The target is a colicin transporter from Enterobacteriaceae.

Target sequence: MKLSPKAAIEVCEEATRRGIFISVIEAGYWHNPGFQTDMHHRWDSKTRLEREGNFKKNNELAIENIDEDTSEGYTAFIITIVNI

Starting antibody Fv, numbered sequentially along each chain: VH: EVKLHQSGAELVNPGASVKISCKAPGYLFNSLAMEWVKQRPGHGLEWIGEISTYIGKTNYNEKFKDKATFTADTSSNTAYMQLSSLTSDDSAVYYCAKGLYKYWGQGTTVTVSS VL: DIELTQSPSSMYASLGERVTITCKASQDVDDLLNWFQQKPGKSPKTLIYHADKLMDGVPSRFSGSGSGQDYSLIISSLEFEDMGIYYCLQDFADPETFGGGTKLELK

Folding the sequences together gives this model.
Amino acid sequence: MKLSPKAAIEVCEEATRRGIFISVIEAGYWHNPGFQTDMHHRWDSKTRLEREGNFKKNNELAIENIDEDTSEGYTAFIITIVNI
Amino acid sequence: EVKLHQSGAELVNPGASVKISCKAPGYLFNSLAMEWVKQRPGHGLEWIGEISTYIGKTNYNEKFKDKATFTADTSSNTAYMQLSSLTSDDSAVYYCAKGLYKYWGQGTTVTVSS
Amino acid sequence: DIELTQSPSSMYASLGERVTITCKASQDVDDLLNWFQQKPGKSPKTLIYHADKLMDGVPSRFSGSGSGQDYSLIISSLEFEDMGIYYCLQDFADPETFGGGTKLELK
Repeated sequence: MKLSPKAAIEVCEEATRRGIFISVIEAGYWHNPGFQTDMHHRWDSKTRLEREGNFKKNNELAIENIDEDTSEGYTAFIITIVNI
Repeated sequence: EVKLHQSGAELVNPGASVKISCKAPGYLFNSLAMEWVKQRPGHGLEWIGEISTYIGKTNYNEKFKDKATFTADTSSNTAYMQLSSLTSDDSAVYYCAKGLYKYWGQGTTVTVSS
Repeated sequence: DIELTQSPSSMYASLGERVTITCKASQDVDDLLNWFQQKPGKSPKTLIYHADKLMDGVPSRFSGSGSGQDYSLIISSLEFEDMGIYYCLQDFADPETFGGGTKLELK
């Protein structure tokens, strides 16, 4: 599911409210035609935060990553969550 | 340069309370935690706690849980820290920080008179 | 609580010298370690975040390294404007904690 920067941040915030970990974020661009995402950048959760159940800190790092990628010109995001 | 603006210096009597404000731009205020930090000469930097308005939670360092209270006004993009029952040990510079510490306020000096 | 031990607590250095400041954590902080500079009467300014990432606008003579429990801030060639106090911070576990600082003075 391809997300705008704003929608991607909202997913991370909702994940925190639900106690859910964000596992992977892939950043890229909307591709016209066909909406093919050109994935150039990947963020992964930190293993120790996952094992310790610290979803709040993990998901704040995810938001920071989205903000940084947006400032570098990325326009589309794919987010993977993980049940822990 | 500095994107967080704190209220001005306070000179207060022992036993009083003081309320420090920290205003951030709306794009910065609405996500991530606002952190609060105390700095005293000879005591370094201490984390007081944080307020995460986007999930409706506060988190206090146990050392400060009976001293500090965090609130926020989202309509004005302003966070507040109230310090109660002031003593000379509370005389310090207090900072807010945001963006996982990427942005700091200018500091608010609190002086508790003797 | 995670203790951060900075070394040295103070030092003198000459212009153009390579300066290394260390921060040892009492446990693995998974690269969630920041470096700040503070000049007299000013608020802290973040130089390095996530152990080795340089903040925008910070001169490239600053770099960070390390992992686990052992982290370093490096100034490749000291400039006059680099005088001040340097702090590390871990943001891995609550309570978040700061190092005791390293005062850097011009020889």

All structures and binding effects here are predicted by computation, not measured in a laboratory.

## Variant 1

Problem: Heavy Ile55 rests against target Thr16, Arg17 and Lys56, and light Asp28 salt-bridges target Arg48. What happens with tyrosine in place of Ile55 and tryptophan in place of Asp28?

Solution: Predicted affinity decreases sharply against the incumbent, here the starting design. No reliable pose emerges; added bulk or the lost charge pair could be responsible.

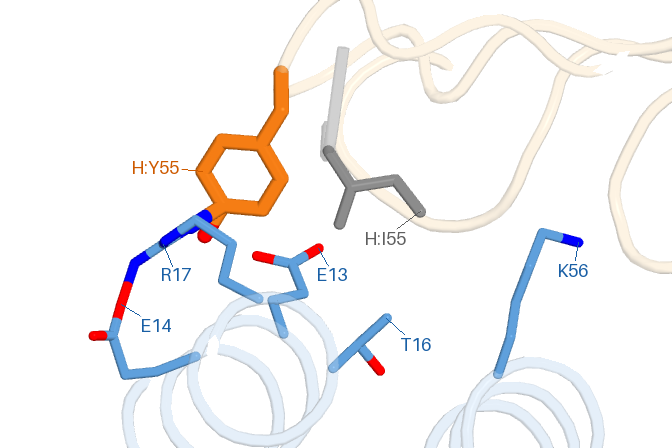
Tyrosine in place of heavy Ile55 near target Thr16, Arg17 and Lys56, with old side chain gray, new orange and target residues blue. These views use one predicted model apiece and draw its polar contacts as dashes; the text counts only contacts that most of the models share.

## Variant 2

Problem: Light Asp30 contacts target Lys46 and Arg48, while light Phe92 lies against target Arg48, Leu49 and Glu52. How do tyrosine in place of Asp30 and glutamine in place of Phe92 fare?

Solution: The variant is expected to be a much weaker binder. Its placement is uncertain, but losing an acid and an aromatic ring plausibly undermines this basic, partly hydrophobic patch.

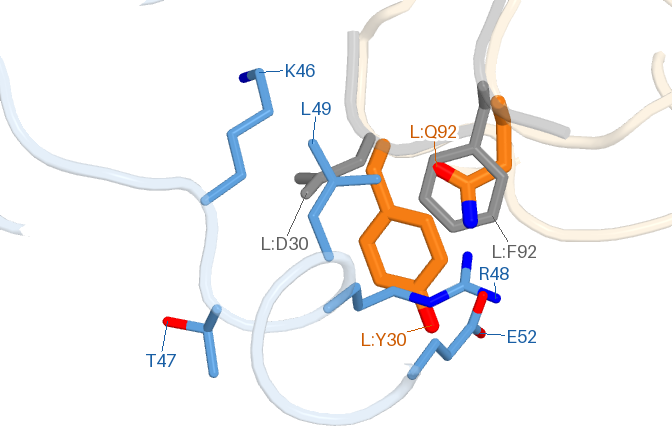
Light Tyr30 and Gln92, overlaid on the earlier pose, near target Lys46, Arg48 and Leu49.

## Variant 3

Problem: At those same contacts, what about methionine in place of heavy Ile55 and glutamate in place of light Asp30?

Solution: This pair is far inferior by the score and gives no dependable pose. Charge and hydrophobicity are preserved, so shape may matter at one site or both.

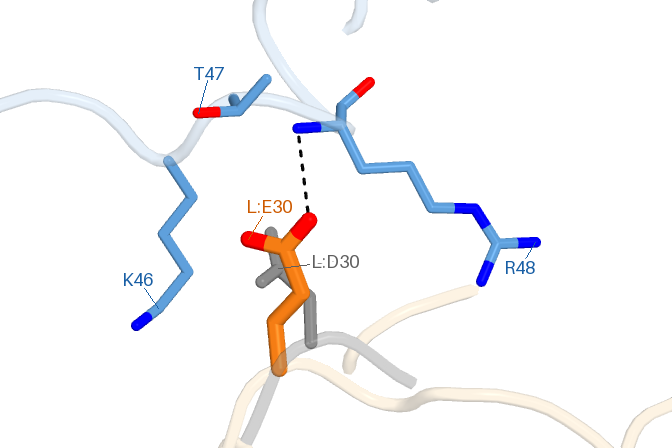
Glutamate in place of light Asp30, near target Lys46 and Arg48.

## Variant 4

Problem: Heavy Ser52 hydrogen-bonds to target Lys56, and light Asp91 salt-bridges target Lys57. What follows from tyrosine in place of Ser52 and glutamine in place of Asp91?

Solution: Predicted affinity is about unchanged, so the incumbent stays. Tyr52 leans on target Lys56 and Glu60, Gln91 still touches target Lys57, and the heavy Ala33 backbone bonds to target Glu60. These contacts may offset the salt bridges lost at light 91 and heavy Glu50.

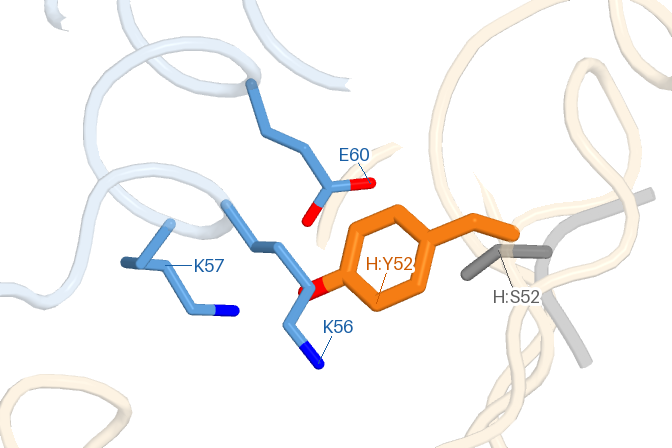
Tyrosine in place of heavy Ser52, near target Lys56 and Glu60.

## Variant 5

Problem: Light Asp30 adjoins target Lys46, and light Tyr49 hydrogen-bonds to target Glu68. What do glutamine in place of Asp30 and histidine in place of Tyr49 do?

Solution: Predicted affinity decreases steeply. With the docking unresolved, either the missing charge or histidine's shorter reach might explain it.

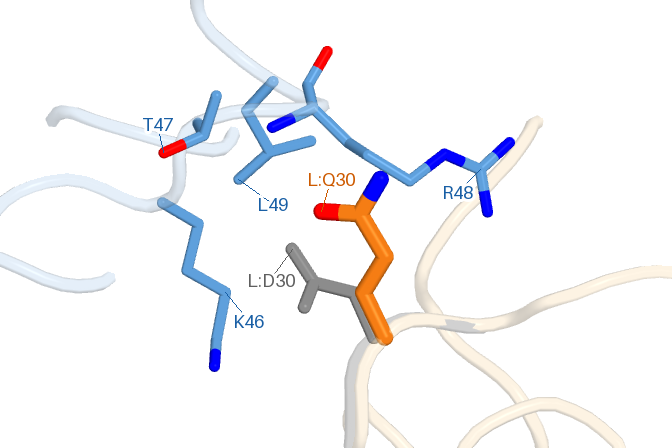
Glutamine in place of light Asp30, overlaid on the earlier pose, near target Lys46 and Arg48.

## Variant 6

Problem: Heavy Tyr54 touches target Glu13 and hydrogen-bonds to target Glu60 and Arg17. What is the effect of phenylalanine in place of Tyr54?

Solution: The variant ties with the incumbent, which is retained. The ring still meets Glu13, but both hydrogen bonds vanish, suggesting they contribute little.

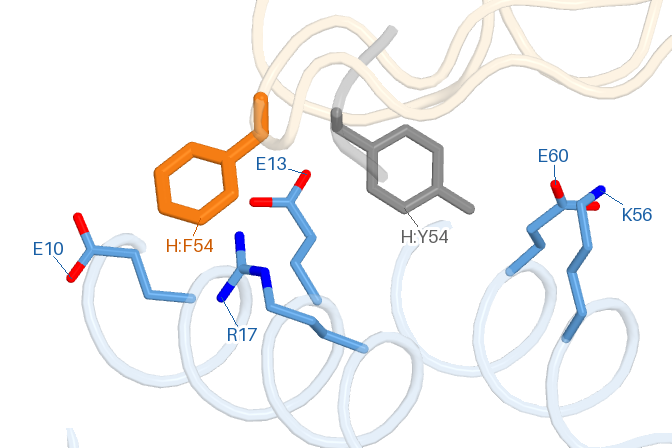
Phenylalanine in place of heavy Tyr54, near target Glu13, Arg17 and Glu60.

## Variant 7

Problem: Light Leu32 sits against target Lys46, Lys57 and Leu61, and light His50 hydrogen-bonds to target Glu64. How do isoleucine in place of Leu32 and glutamine in place of His50 compare?

Solution: A far weaker binder is expected, with no trustworthy pose. Altered branching or hydrogen-bond geometry could each spoil the fit.

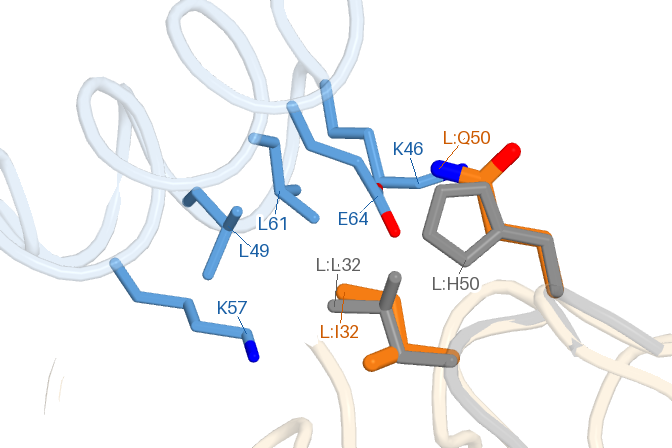
Light Ile32 and Gln50, overlaid on the earlier pose, near target Lys46, Leu61 and Glu64.

## Variant 8

Problem: What happens with serine in place of heavy Tyr54, whose ring meets target Glu13?

Solution: Predicted affinity holds roughly level, and the incumbent remains. Serine hydrogen-bonds to Glu13 and keeps the backbone-mediated bond with target Arg17, so the ring appears dispensable.

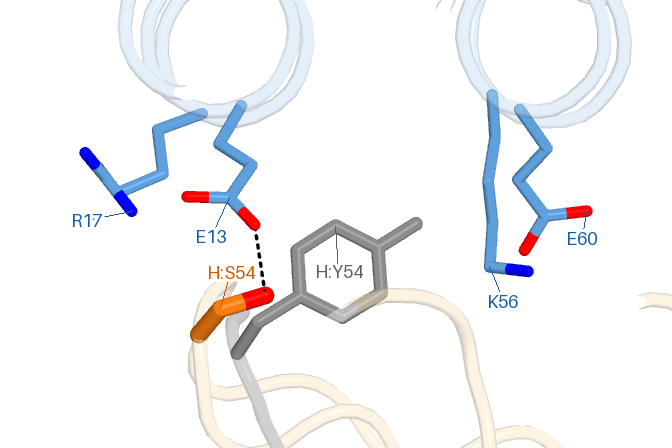
Serine in place of heavy Tyr54, near target Glu13 and Arg17.

## Variant 9

Problem: Heavy Leu100 nestles against target Glu60, Leu61 and Glu64. What does valine in place of Leu100 do?

Solution: This single mutation is far inferior by the score. The model cannot place the variant securely; shorter, beta-branched valine probably fails to fill leucine's space against the helix.

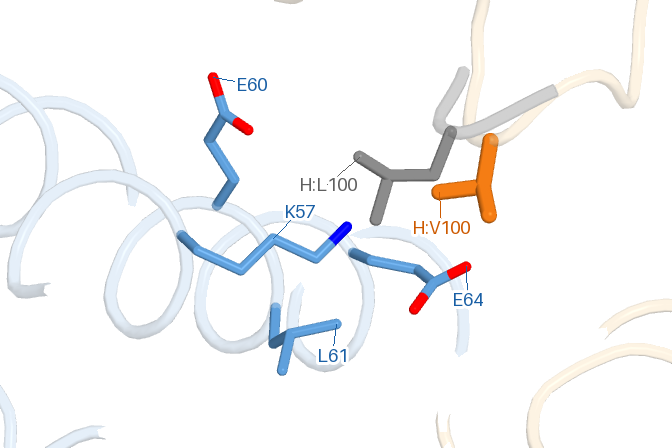
Valine in place of heavy Leu100, overlaid on the earlier pose, near target Glu60, Leu61 and Glu64.

## Variant 10

Problem: Heavy Tyr54 contacts target Glu13, Arg17 and Glu60, while light Asp31 grazes target Lys46. What about arginine in place of Tyr54 and serine in place of Asp31?

Solution: Predicted affinity decreases, and the pose is unsettled. Arginine might be repelled by Arg17, or the lost acid might matter near Lys46.

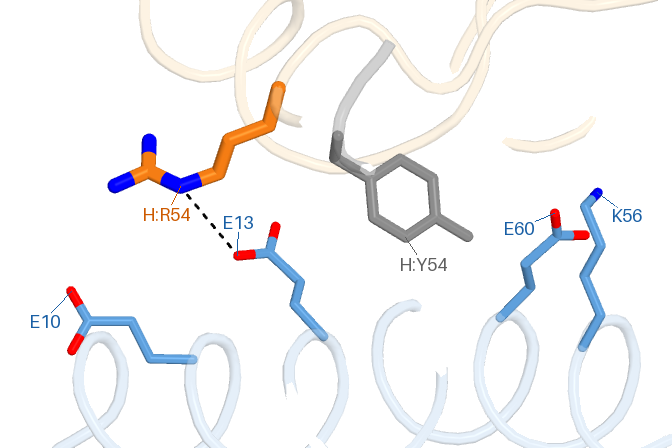
Arginine in place of heavy Tyr54, near target Glu13 and Glu60.

## Variant 11

Problem: Heavy Glu50 salt-bridges target Lys56, and light Asp30 contacts target Lys46 and Arg48. What results from aspartate in place of Glu50 and tyrosine in place of Asp30?

Solution: The expected binder is much weaker, with no clear docking. The shorter acid may miss Lys56, although Tyr30 also featured in an earlier large loss.

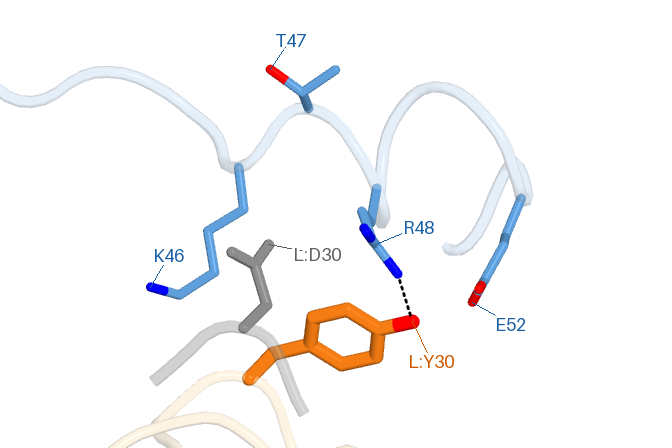
Tyrosine in place of light Asp30, near target Lys46 and Arg48.

## Variant 12

Problem: Heavy Tyr54 borders target Arg17, and light Asp30 borders target Arg48. How does arginine in place of Tyr54 fare alongside leucine in place of Asp30?

Solution: Predicted affinity decreases greatly, again without a credible pose. Every variant replacing Asp30 has fared badly, which implicates that position, though none changes it alone.

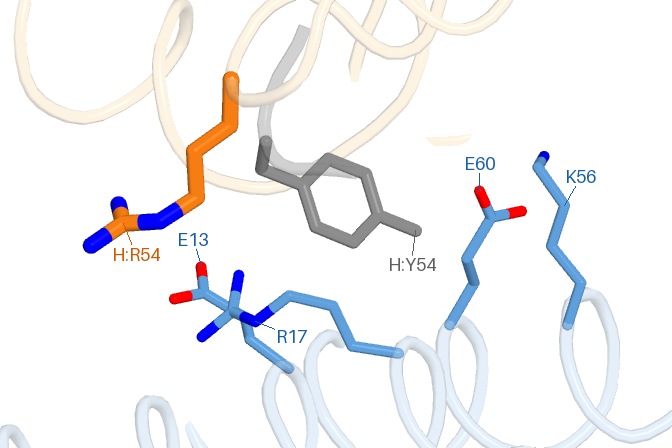
Arginine in place of heavy Tyr54, overlaid on the earlier pose, near target Glu13, Arg17 and Glu60.

## Variant 13

Problem: Light Asp91 meets target Lys57 through a salt bridge and a backbone hydrogen bond. What does leucine in place of Asp91 do?

Solution: Predicted affinity increases, and this variant becomes the incumbent. Leucine only brushes the lysine, which now pairs with light Glu96. That acid may be the better partner, sparing the cost of stripping water from an acid at position 91.

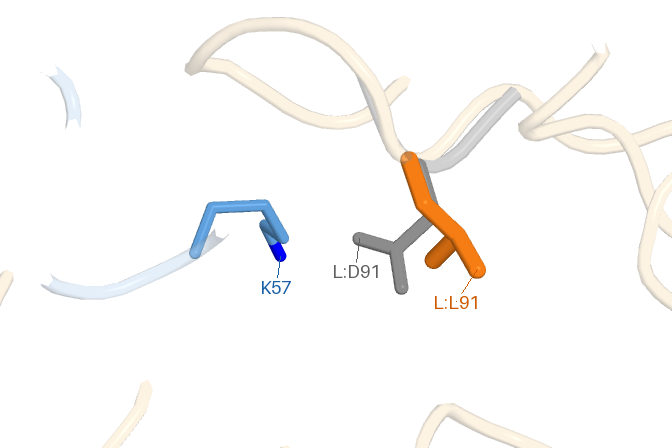
Leucine in place of light Asp91, near target Lys57.

## Variant 14

Problem: Light Tyr49 lies against target Glu68 and hydrogen-bonds to it. What happens with glycine in place of Tyr49?

Solution: The variant is inferior by the score. Glycine makes no lasting contact, and heavy Lys102 loses its salt bridges to target Glu64 and Glu68. The ring probably supports that neighboring network.

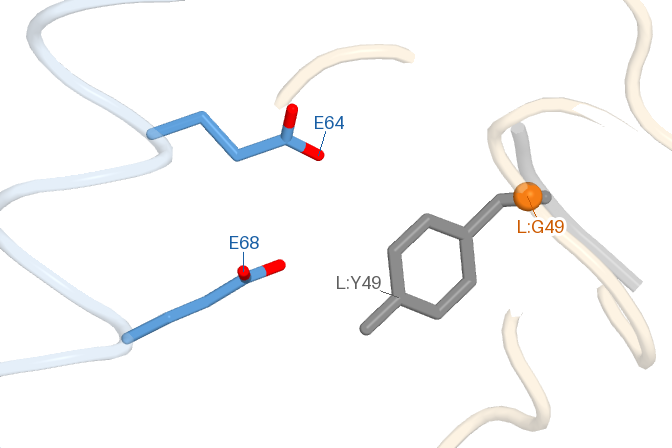
Glycine in place of light Tyr49, near target Glu64 and Glu68.

## Variant 15

Problem: Heavy Ala33 just reaches target Lys56 and Glu60. What is the effect of isoleucine in place of Ala33?

Solution: It is expected to be a far weaker binder. No convincing pose forms, perhaps because isoleucine crowds these charged residues.

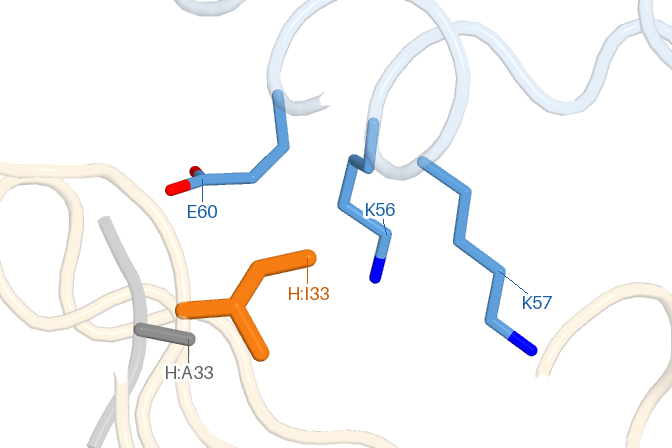
Isoleucine in place of heavy Ala33, near target Lys56 and Glu60.

## Variant 16

Problem: Neither heavy Thr53 nor heavy Lys57 touches the target consistently. What follows from proline in place of Thr53 and isoleucine in place of Lys57?

Solution: A stronger binder is expected, and both mutations join light Leu91 in the incumbent. Ile57 rests on target Lys56, while heavy Ser31 and Ile55 engage target Glu13 as heavy Tyr54 releases it. Isoleucine may help by removing a like charge, and proline, still out of contact, by stiffening the loop; their shares cannot be separated.

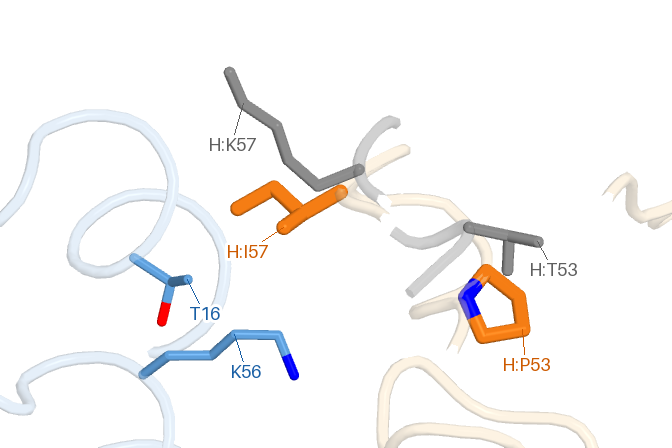
Heavy Pro53 and Ile57, with target Thr16 and Lys56.

## Variant 17

Problem: Heavy Asn59 skims target Lys56, and light Leu91 skims target Lys57. What about serine in place of Asn59 and glutamate in place of Leu91?

Solution: Predicted affinity decreases, so the incumbent stands. Ser59 hydrogen-bonds to target Lys56 and Glu91 salt-bridges target Lys57, so contacts alone do not explain the loss. An acid at light 91 may again be costly, but serine could also contribute.

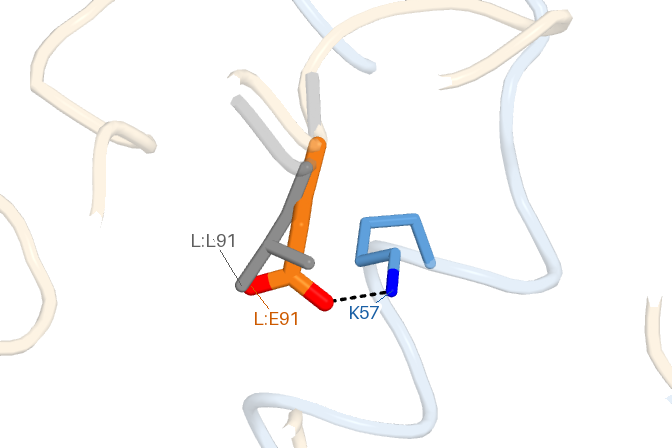
Glutamate in place of light Leu91, near target Lys57.

## What the predictions favor

The best design is variant 16, carrying light Leu91 with heavy Pro53 and Ile57. It is far superior to the start by the score, and its modelled interface is moderately confident.

Final sequence: VH: EVKLHQSGAELVNPGASVKISCKAPGYLFNSLAMEWVKQRPGHGLEWIGEISPYIGITNYNEKFKDKATFTADTSSNTAYMQLSSLTSDDSAVYYCAKGLYKYWGQGTTVTVSS VL: DIELTQSPSSMYASLGERVTITCKASQDVDDLLNWFQQKPGKSPKTLIYHADKLMDGVPSRFSGSGSGQDYSLIISSLEFEDMGIYYCLQLFADPETFGGGTKLELK

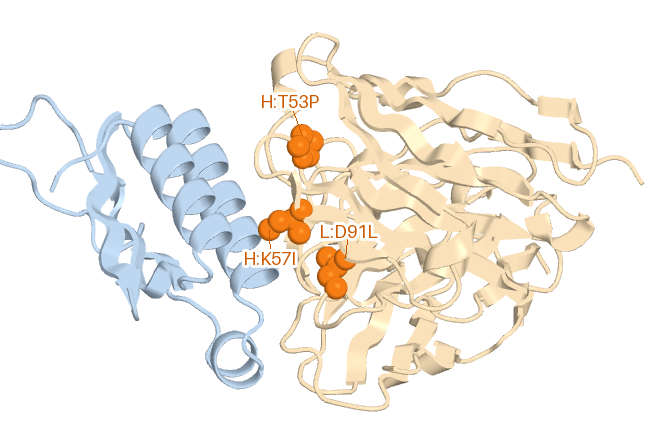
The final complex, with the target pale blue, the binder pale orange and changed side chains as orange spheres.

The predictions favor complementary charges across this target: light Asp28 and Asp30 by target Arg48 and Lys46, heavy Glu50 by target Lys56, light Glu96 by target Lys57, and heavy Lys102 by target Glu64 and Glu68. Heavy Ser31, heavy Ser52 and light His50 supply hydrogen bonds.

Between these, they favor well-fitted hydrophobic side chains: heavy Leu32 and Leu100 against the helix bearing target Glu60, light Leu32 and Phe92 around target Leu49, heavy Ile55 by target Thr16, and heavy Ile57, tested only with Pro53, by target Lys56. Heavy 54 tolerates phenylalanine or serine.

Single mutations argue against valine at heavy 100, bulk at heavy 33 and glycine at light 49, while paired ones caution against replacing light Asp30. At light 91, leucine is favored over an acid, even though the acid forms a salt bridge.